Mutating a nanobody against the protease Prp

The target is the ribosomal processing cysteine protease Prp from an Acholeplasmataceae bacterium.

Target sequence: MITYKQSFNQKNLESITISGHALFAPYGEDIVCAAVSTAVIMTINAIEKLNEKENIKVDLKEGYVKITVSKLTEVVRGLLENLIYSLDDIKSQFPKYLKEE

Starting nanobody, numbered sequentially like the target: QVKLQESGGGLVQPGESLTLSCAVSVRISSIWLLGWYRQAPGKQREMVASIIGESIGVYLDSVKGRFTVSRDNTKNTVKLQMNSLKPEDTAIYYCNAKYPSSYGIESYWGQGTQVTVSS

Backbone model:
Amino acid sequence: MITYKQSFNQKNLESITISGHALFAPYGEDIVCAAVSTAVIMTINAIEKLNEKENIKVDLKEGYVKITVSKLTEVVRGLLENLIYSLDDIKSQFPKYLKEE
Amino acid sequence: QVKLQESGGGLVQPGESLTLSCAVSVRISSIWLLGWYRQAPGKQREMVASIIGESIGVYLDSVKGRFTVSRDNTKNTVKLQMNSLKPEDTAIYYCNAKYPSSYGIESYWGQGTQVTVSS
């Protein structure tokens, strides 16, 4: 089971936290774990590629990633909203494996 | 088959620096999670540093400000710059690569390189 959660400060996205036993874990038949991990990494890469890495902070450990917004730009907003959109889609297809809290 | 080979370990005194290098046998993809782990005798292996994308590093709290992880995709290498080394940094250091496949997350480990900081 992987869970994801958004936190807001006065309607502005403050952070996305993604956690679960299988997240970034080496047990290799969980297609949902692979999909979620790829979506997270691609989103972080895109933010960096668009020169916005200073506007986020990433905390990562086994089974956990948190993306915290330090400055909410249109680039950061759009890419993090797309991450949530993608997680929502995966959840709809695999509700036993991915939940929003 | 991804093969990882660490180098650059050794015996140093407190306050000195070492640079670890990890050669990766294939082209490193942008969606891989690359990093360094360490294991001291009698302790569990712990993540020391991971790199996301080109330059976003995530660090164990006890090494923040002293260690820097980097990657060079042209040379297929991952590096760990270790400054201000302390006796508690003594461990075998392992390079790790994780990436998605049709089987989930695959994970590959190097053989490890010993870092010893004399007390």

All structures and effects here come from computation, not experiment.

Problem: The binder's Ser107, in CDR3, rests against the target's Pro26. Does Ser107 to Ala favour binding or disfavour it?

Solution: Neither, the prediction suggests, so the starting design remains the parent. Alanine keeps the contact, and the hydroxyl seems dispensable.

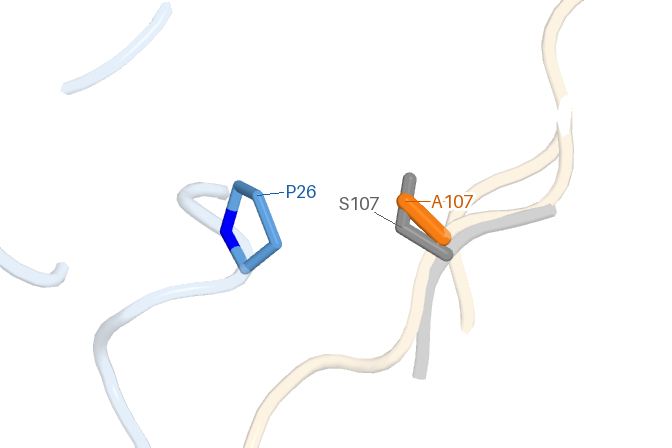
Ser107 to Ala beside target Pro26, with the old side chain gray, the new one orange and target residues blue. The close-ups each come from a single predicted structure, whose polar contacts are dashed; the description keeps to bonds found in a majority of the models.

Problem: In CDR2, Glu54 lies against the target's Glu48 and hydrogen bonds to it through the backbone. Would Glu54 to Asn make a stronger or weaker candidate?

Solution: It is predicted to be equivalent and is not kept. The side-chain contact goes, but the backbone bond, probably the important part, survives.

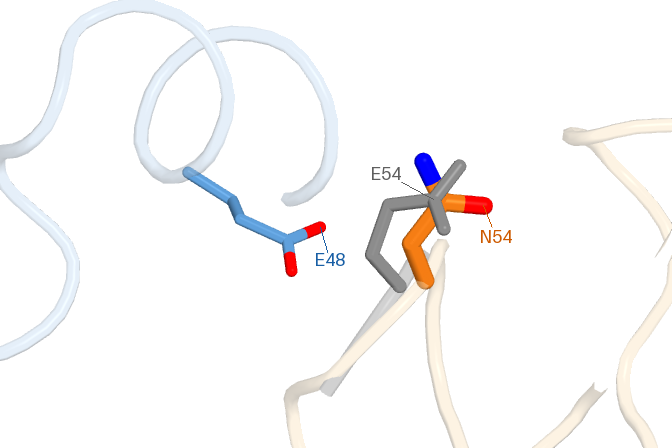
Glu54 to Asn beside target Glu48.

Problem: In CDR3, Tyr103 grazes the target's Gly28 to Asp30 stretch, while Ile105 touches its Ala25, Cys33 and Ala34. Verdict on Tyr103 to Trp with Ile105 to Val?

Solution: Neutral in the model, so the parent stays. Tryptophan remains peripheral. Valine meets target Phe24, Cys33 and Ala34 and forms a backbone bond with Tyr27, apparently an even trade.

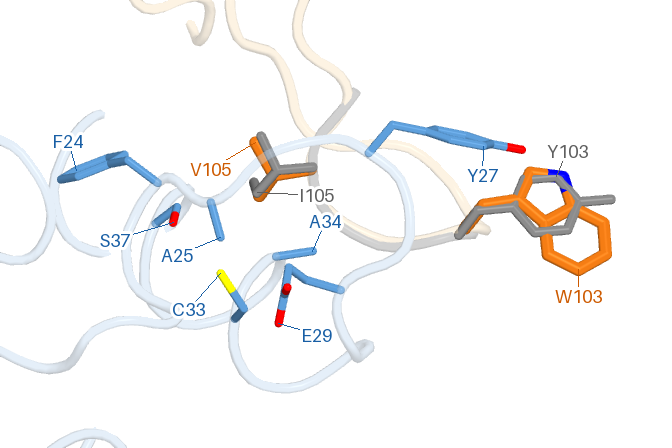
Tyr103 to Trp and Ile105 to Val near target Phe24, Tyr27, Glu29 and Cys33.

Problem: What does Glu54 to Gly, beside target Glu48, plus Ile105 to Phe, beside target Cys33, do to affinity?

Solution: Predicted affinity is about unchanged, and neither mutation is kept. Glycine preserves the backbone bond. Phenylalanine reaches target Phe24, Ser37 and Ile41, but the binder's Ser30 and Gly53 lose their bonds to target Asn45, perhaps cancelling any gain.

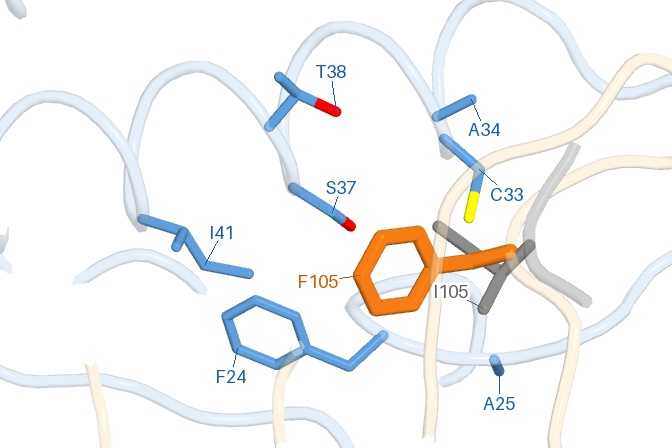
Ile105 to Phe among target Phe24, Cys33, Ser37 and Ile41.

Problem: The binder's Val58, in CDR2, contacts the target's own Val58 and Leu60, while binder Tyr103 sits at the edge. Would Val58 to Leu with Tyr103 to Phe outcompete the parent?

Solution: No, it is expected to lose, and the model cannot place it reliably. Leucine may fit poorly against the target's strand, though the mutations are not tested separately.

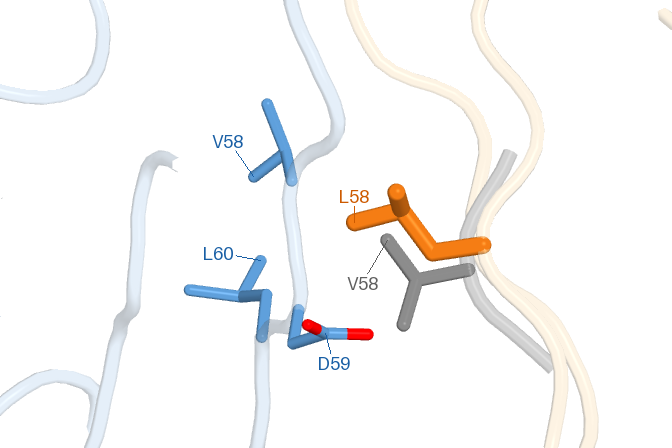
Binder Val58 to Leu beside target Val58, Asp59 and Leu60.

Problem: In CDR2, Ser50 hardly reaches target Leu60, and Gly53 makes a backbone bond to target Asn45. Would Ser50 to Pro with Gly53 to Ser be an upgrade?

Solution: Yes, a predicted upgrade, and this mutant becomes the parent. Proline settles against Leu60, serine hydrogen bonds to target Glu48, and binder Ile52 gains target Ile41. Both the nonpolar packing and the hydroxyl could contribute.

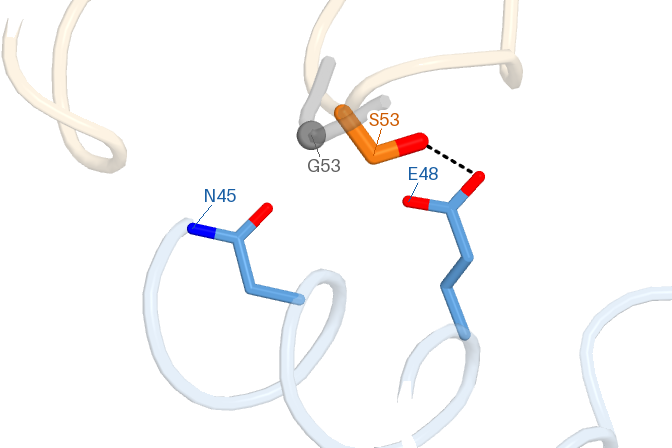
Gly53 to Ser beside target Asn45 and Glu48.

Problem: The binder's Ile31, in CDR1, touches target Thr38, and its Ile56, in CDR2, touches target Lys53 and Val58. Do Ile31 to Leu and Ile56 to Leu favour binding?

Solution: The model sees little difference, so the parent stands. The leucines keep Thr38 and Val58 respectively, plausibly because size and hydrophobicity are conserved, although the Lys53 contact and binder Ile52's contact with Ile41 go.

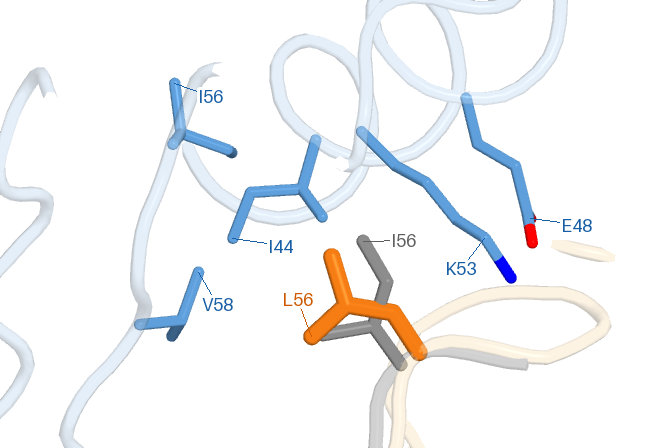
Binder Ile56 to Leu near target Ile44, Glu48, Lys53 and Val58.

Problem: The binder's Ser55 hydrogen bonds to target Glu48 and Lys53. Would Ser55 to Asp be a stronger or weaker candidate?

Solution: Weaker, by prediction, with no dependable binding pose, and it is dropped. Aspartate might suit Lys53, but it probably repels Glu48 and cannot donate a bond as the hydroxyl does.

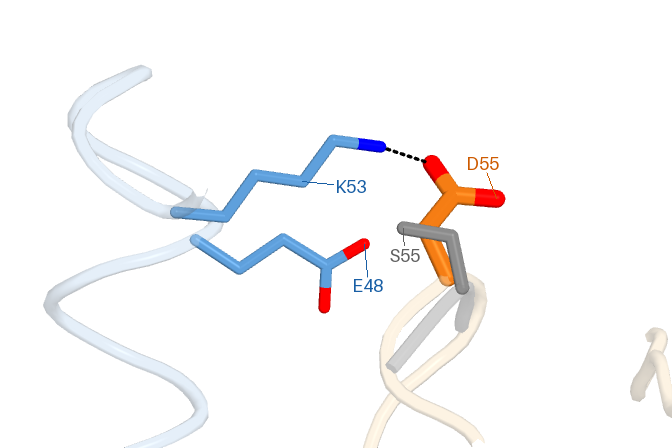
Ser55 to Asp beside target Glu48 and Lys53.

Problem: Binder Ser53 bonds to target Glu48, and binder Ile56 leans on target Lys53 and Val58. Verdict on Ser53 to Ile with Ile56 to Val?

Solution: Strongly detrimental in the model, which finds no convincing complex. The parent stays. Losing the hydroxyl and adding bulk at 53 is a plausible cause, but the shorter valine may share the blame.

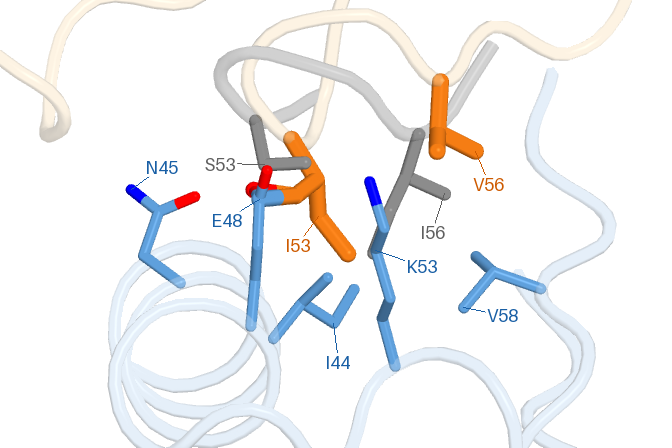
Ser53 to Ile and Ile56 to Val near target Ile44, Glu48, Lys53 and Val58.

Problem: Binder Pro50 contacts target Leu60, and binder Ser53 engages target Glu48. What does Pro50 to Lys with Ser53 to Asp do to affinity?

Solution: It lowers predicted affinity sharply, leaving the pose uncertain, and is discarded. Either charge could be unwelcome, one beside a leucine and the other facing a glutamate.

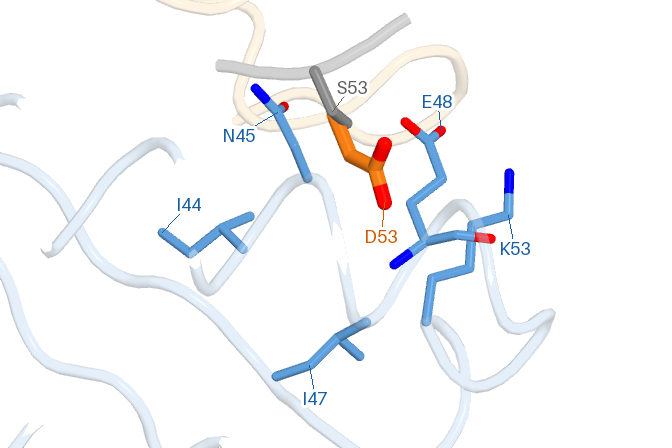
Ser53 to Asp, overlaid on the parent's pose, near target Asn45, Glu48 and Lys53.

Problem: Binder Ile56 touches target Lys53 and Val58, while Ile105 now touches target Cys33 and shares a backbone bond with Gly28. Would Ile56 to Gln with Ile105 to His outcompete the parent?

Solution: No, the parent is predicted to win. Histidine keeps Cys33 and bonds to target Ser37, but glutamine only skims its neighbours, and binder residues 54 and 55 lose their backbone bonds to Glu48. A loosened CDR2 may outweigh the new CDR3 contacts.

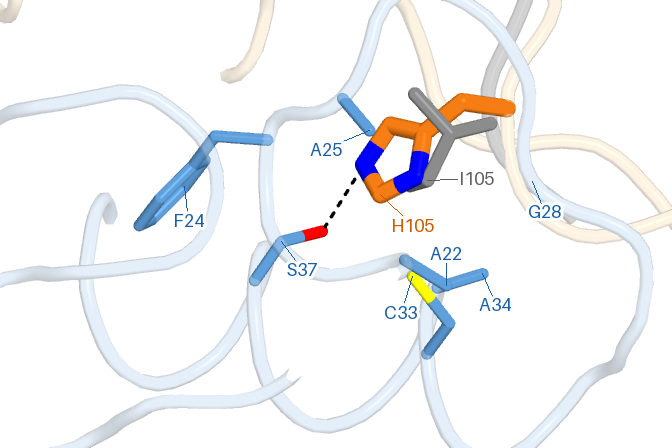
Ile105 to His near target Phe24, Gly28, Cys33 and Ser37.

Problem: Suppose only Ser53 to Glu is swapped in, replacing the hydroxyl that bonds to target Glu48. Is that an upgrade?

Solution: No, it is a large predicted downgrade, with no trustworthy pose, and is rejected. A longer, negative side chain probably crowds and repels Glu48.

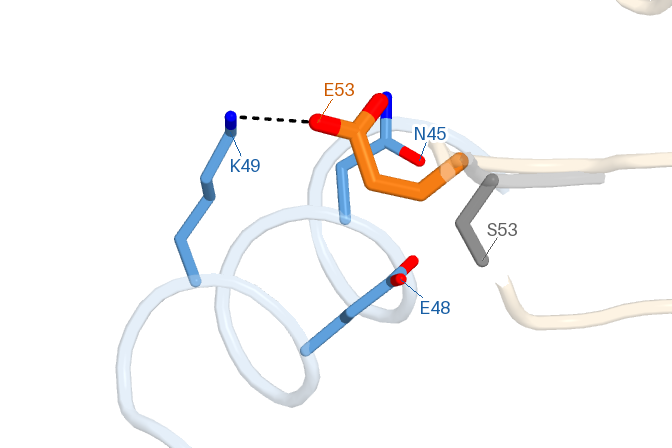
Ser53 to Glu beside target Asn45, Glu48 and Lys49.

Problem: Binder Ser53 holds target Glu48, and Ile105 meets target Gly28 and Cys33. Does Ser53 to Pro with Ile105 to His favour binding or disfavour it?

Solution: It heavily disfavours modelled binding, so the parent stays. No clear pose emerges. Histidine still docked in its earlier pairing, which casts suspicion on proline, a residue with neither a hydroxyl nor a backbone NH.

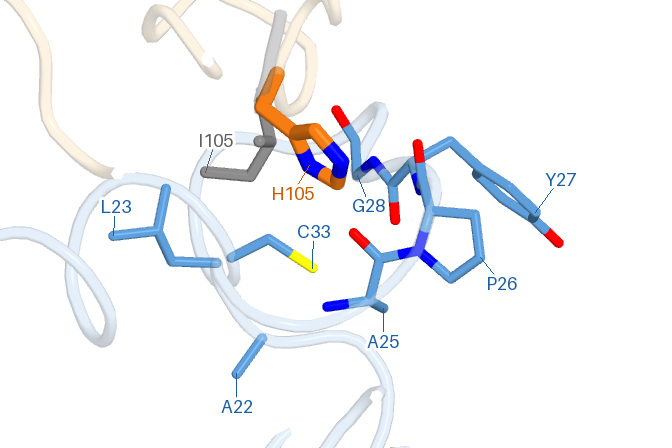
Ile105 to His, overlaid on the parent's pose, near target Ala25, Gly28 and Cys33.

Problem: The binder's Ile31 rests on Thr38 in the target's helix. Would Ile31 to Met be a stronger or weaker candidate?

Solution: Stronger, the model says, and it becomes the parent. Methionine reaches target Ile41 and Met42, a hydrophobic patch that probably suits its long, flexible chain. Binder Ser30 and Ser53 also gain hydrogen bonds to target Asn45, and binder Pro100 meets Thr38.

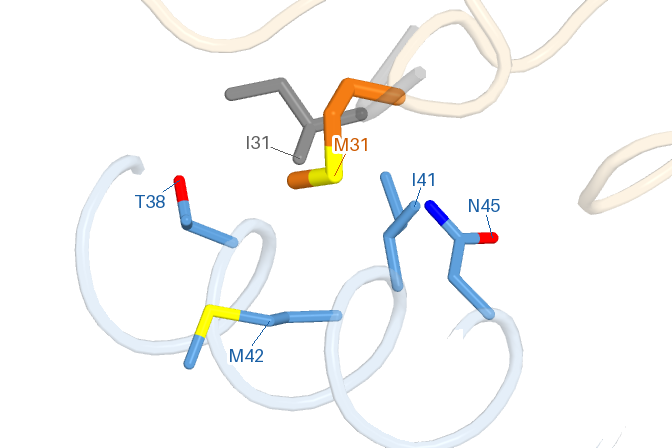
Ile31 to Met among target Thr38, Ile41, Met42 and Asn45.

Problem: Binder Met31 now covers target Ile41 and Met42. Verdict on Met31 to Gly?

Solution: Predicted to be detrimental, so methionine stays. Glycine scarcely contacts the helix, and both newly gained bonds to Asn45 disappear. The side chain seems to steady its neighbours as well as cover the patch.

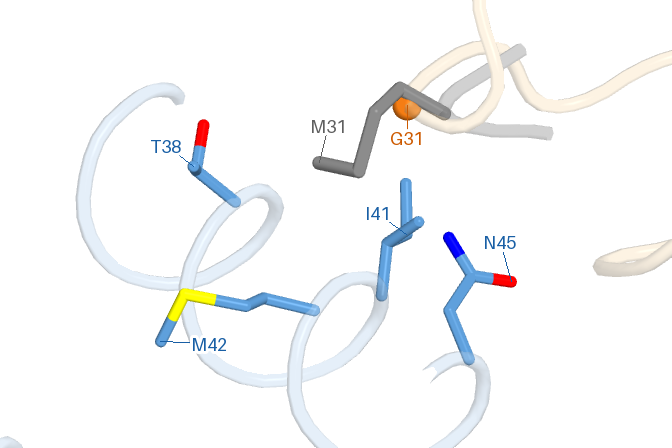
Met31 to Gly near target Thr38, Ile41, Met42 and Asn45.

Problem: In CDR3, Gly104 just brushes target Asp30 and Ala34, and Ser107 touches target Pro26. What does Gly104 to Lys with Ser107 to Ala do to affinity?

Solution: It raises predicted affinity, and both mutations carry forward. Lysine lies along target Gly28 and Glu29, where a positive charge should suit the acidic loop. Binder Tyr103 gains contact with Glu29 and a backbone bond to Asp30, and framework Tyr37 meets target Glu62. Alanine keeps Pro26 and was neutral alone in the starting design, so lysine is the likelier cause.

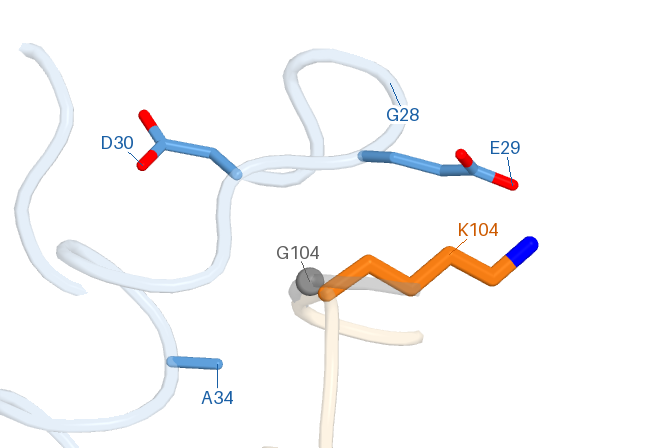
Gly104 to Lys near target Gly28, Glu29, Asp30 and Ala34.

Problem: Binder Ser53 bonds to target Asn45 and Glu48, and Ser55 to target Glu48 and Lys53. Would Ser53 to Thr with Ser55 to Lys outcompete the parent?

Solution: No, it is predicted to lose badly and is dropped. Threonine and the lysine's backbone still bond to Glu48, but Ser55's side-chain bonds vanish, as do the Asn45 bonds from position 53 and Ser30's side chain. Packing actually increases, so the contacts only partly explain so large a fall.

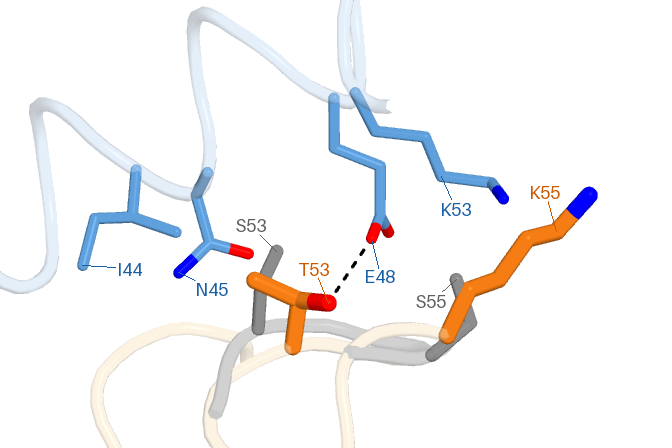
Ser53 to Thr and Ser55 to Lys near target Ile44, Asn45, Glu48 and Lys53.

The best design carries Ile31 to Met, Ser50 to Pro, Gly53 to Ser, Gly104 to Lys and Ser107 to Ala. It is predicted to bind far better than the start, with a confidently modelled interface.

Final sequence: QVKLQESGGGLVQPGESLTLSCAVSVRISSMWLLGWYRQAPGKQREMVAPIISESIGVYLDSVKGRFTVSRDNTKNTVKLQMNSLKPEDTAIYYCNAKYPSSYKIEAYWGQGTQVTVSS

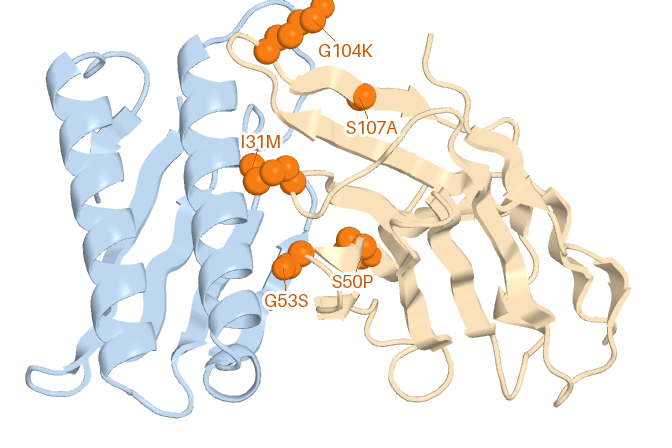
The final complex, with the target pale blue, the binder pale orange and mutated side chains as orange spheres.

The predictions favour a long hydrophobic side chain at binder position 31, covering the target's Thr38, Ile41 and Met42. They favour serines at 53 and 55, which join Ser30 and the backbone of 54 in bonding to target Asn45, Glu48 and Lys53. Nonpolar residues at binder positions 50, 52, 56 and 58 suit the surface formed by target Ile44, Val58 and Leu60. In CDR3, lysine at 104 appears to suit the target's acidic loop, with a hydrophobic residue at 105 beside its Phe24 and Cys33. Binder positions 54 and 107 tolerate the substitutions tried.

The predictions argue against removing the side chain at 31 and against acids at 53 or 55, next to target Glu48. Every mutant that replaces binder Ser53 fares far worse in the model, though most carry a second mutation, so that small hydroxyl side chain looks especially worth preserving.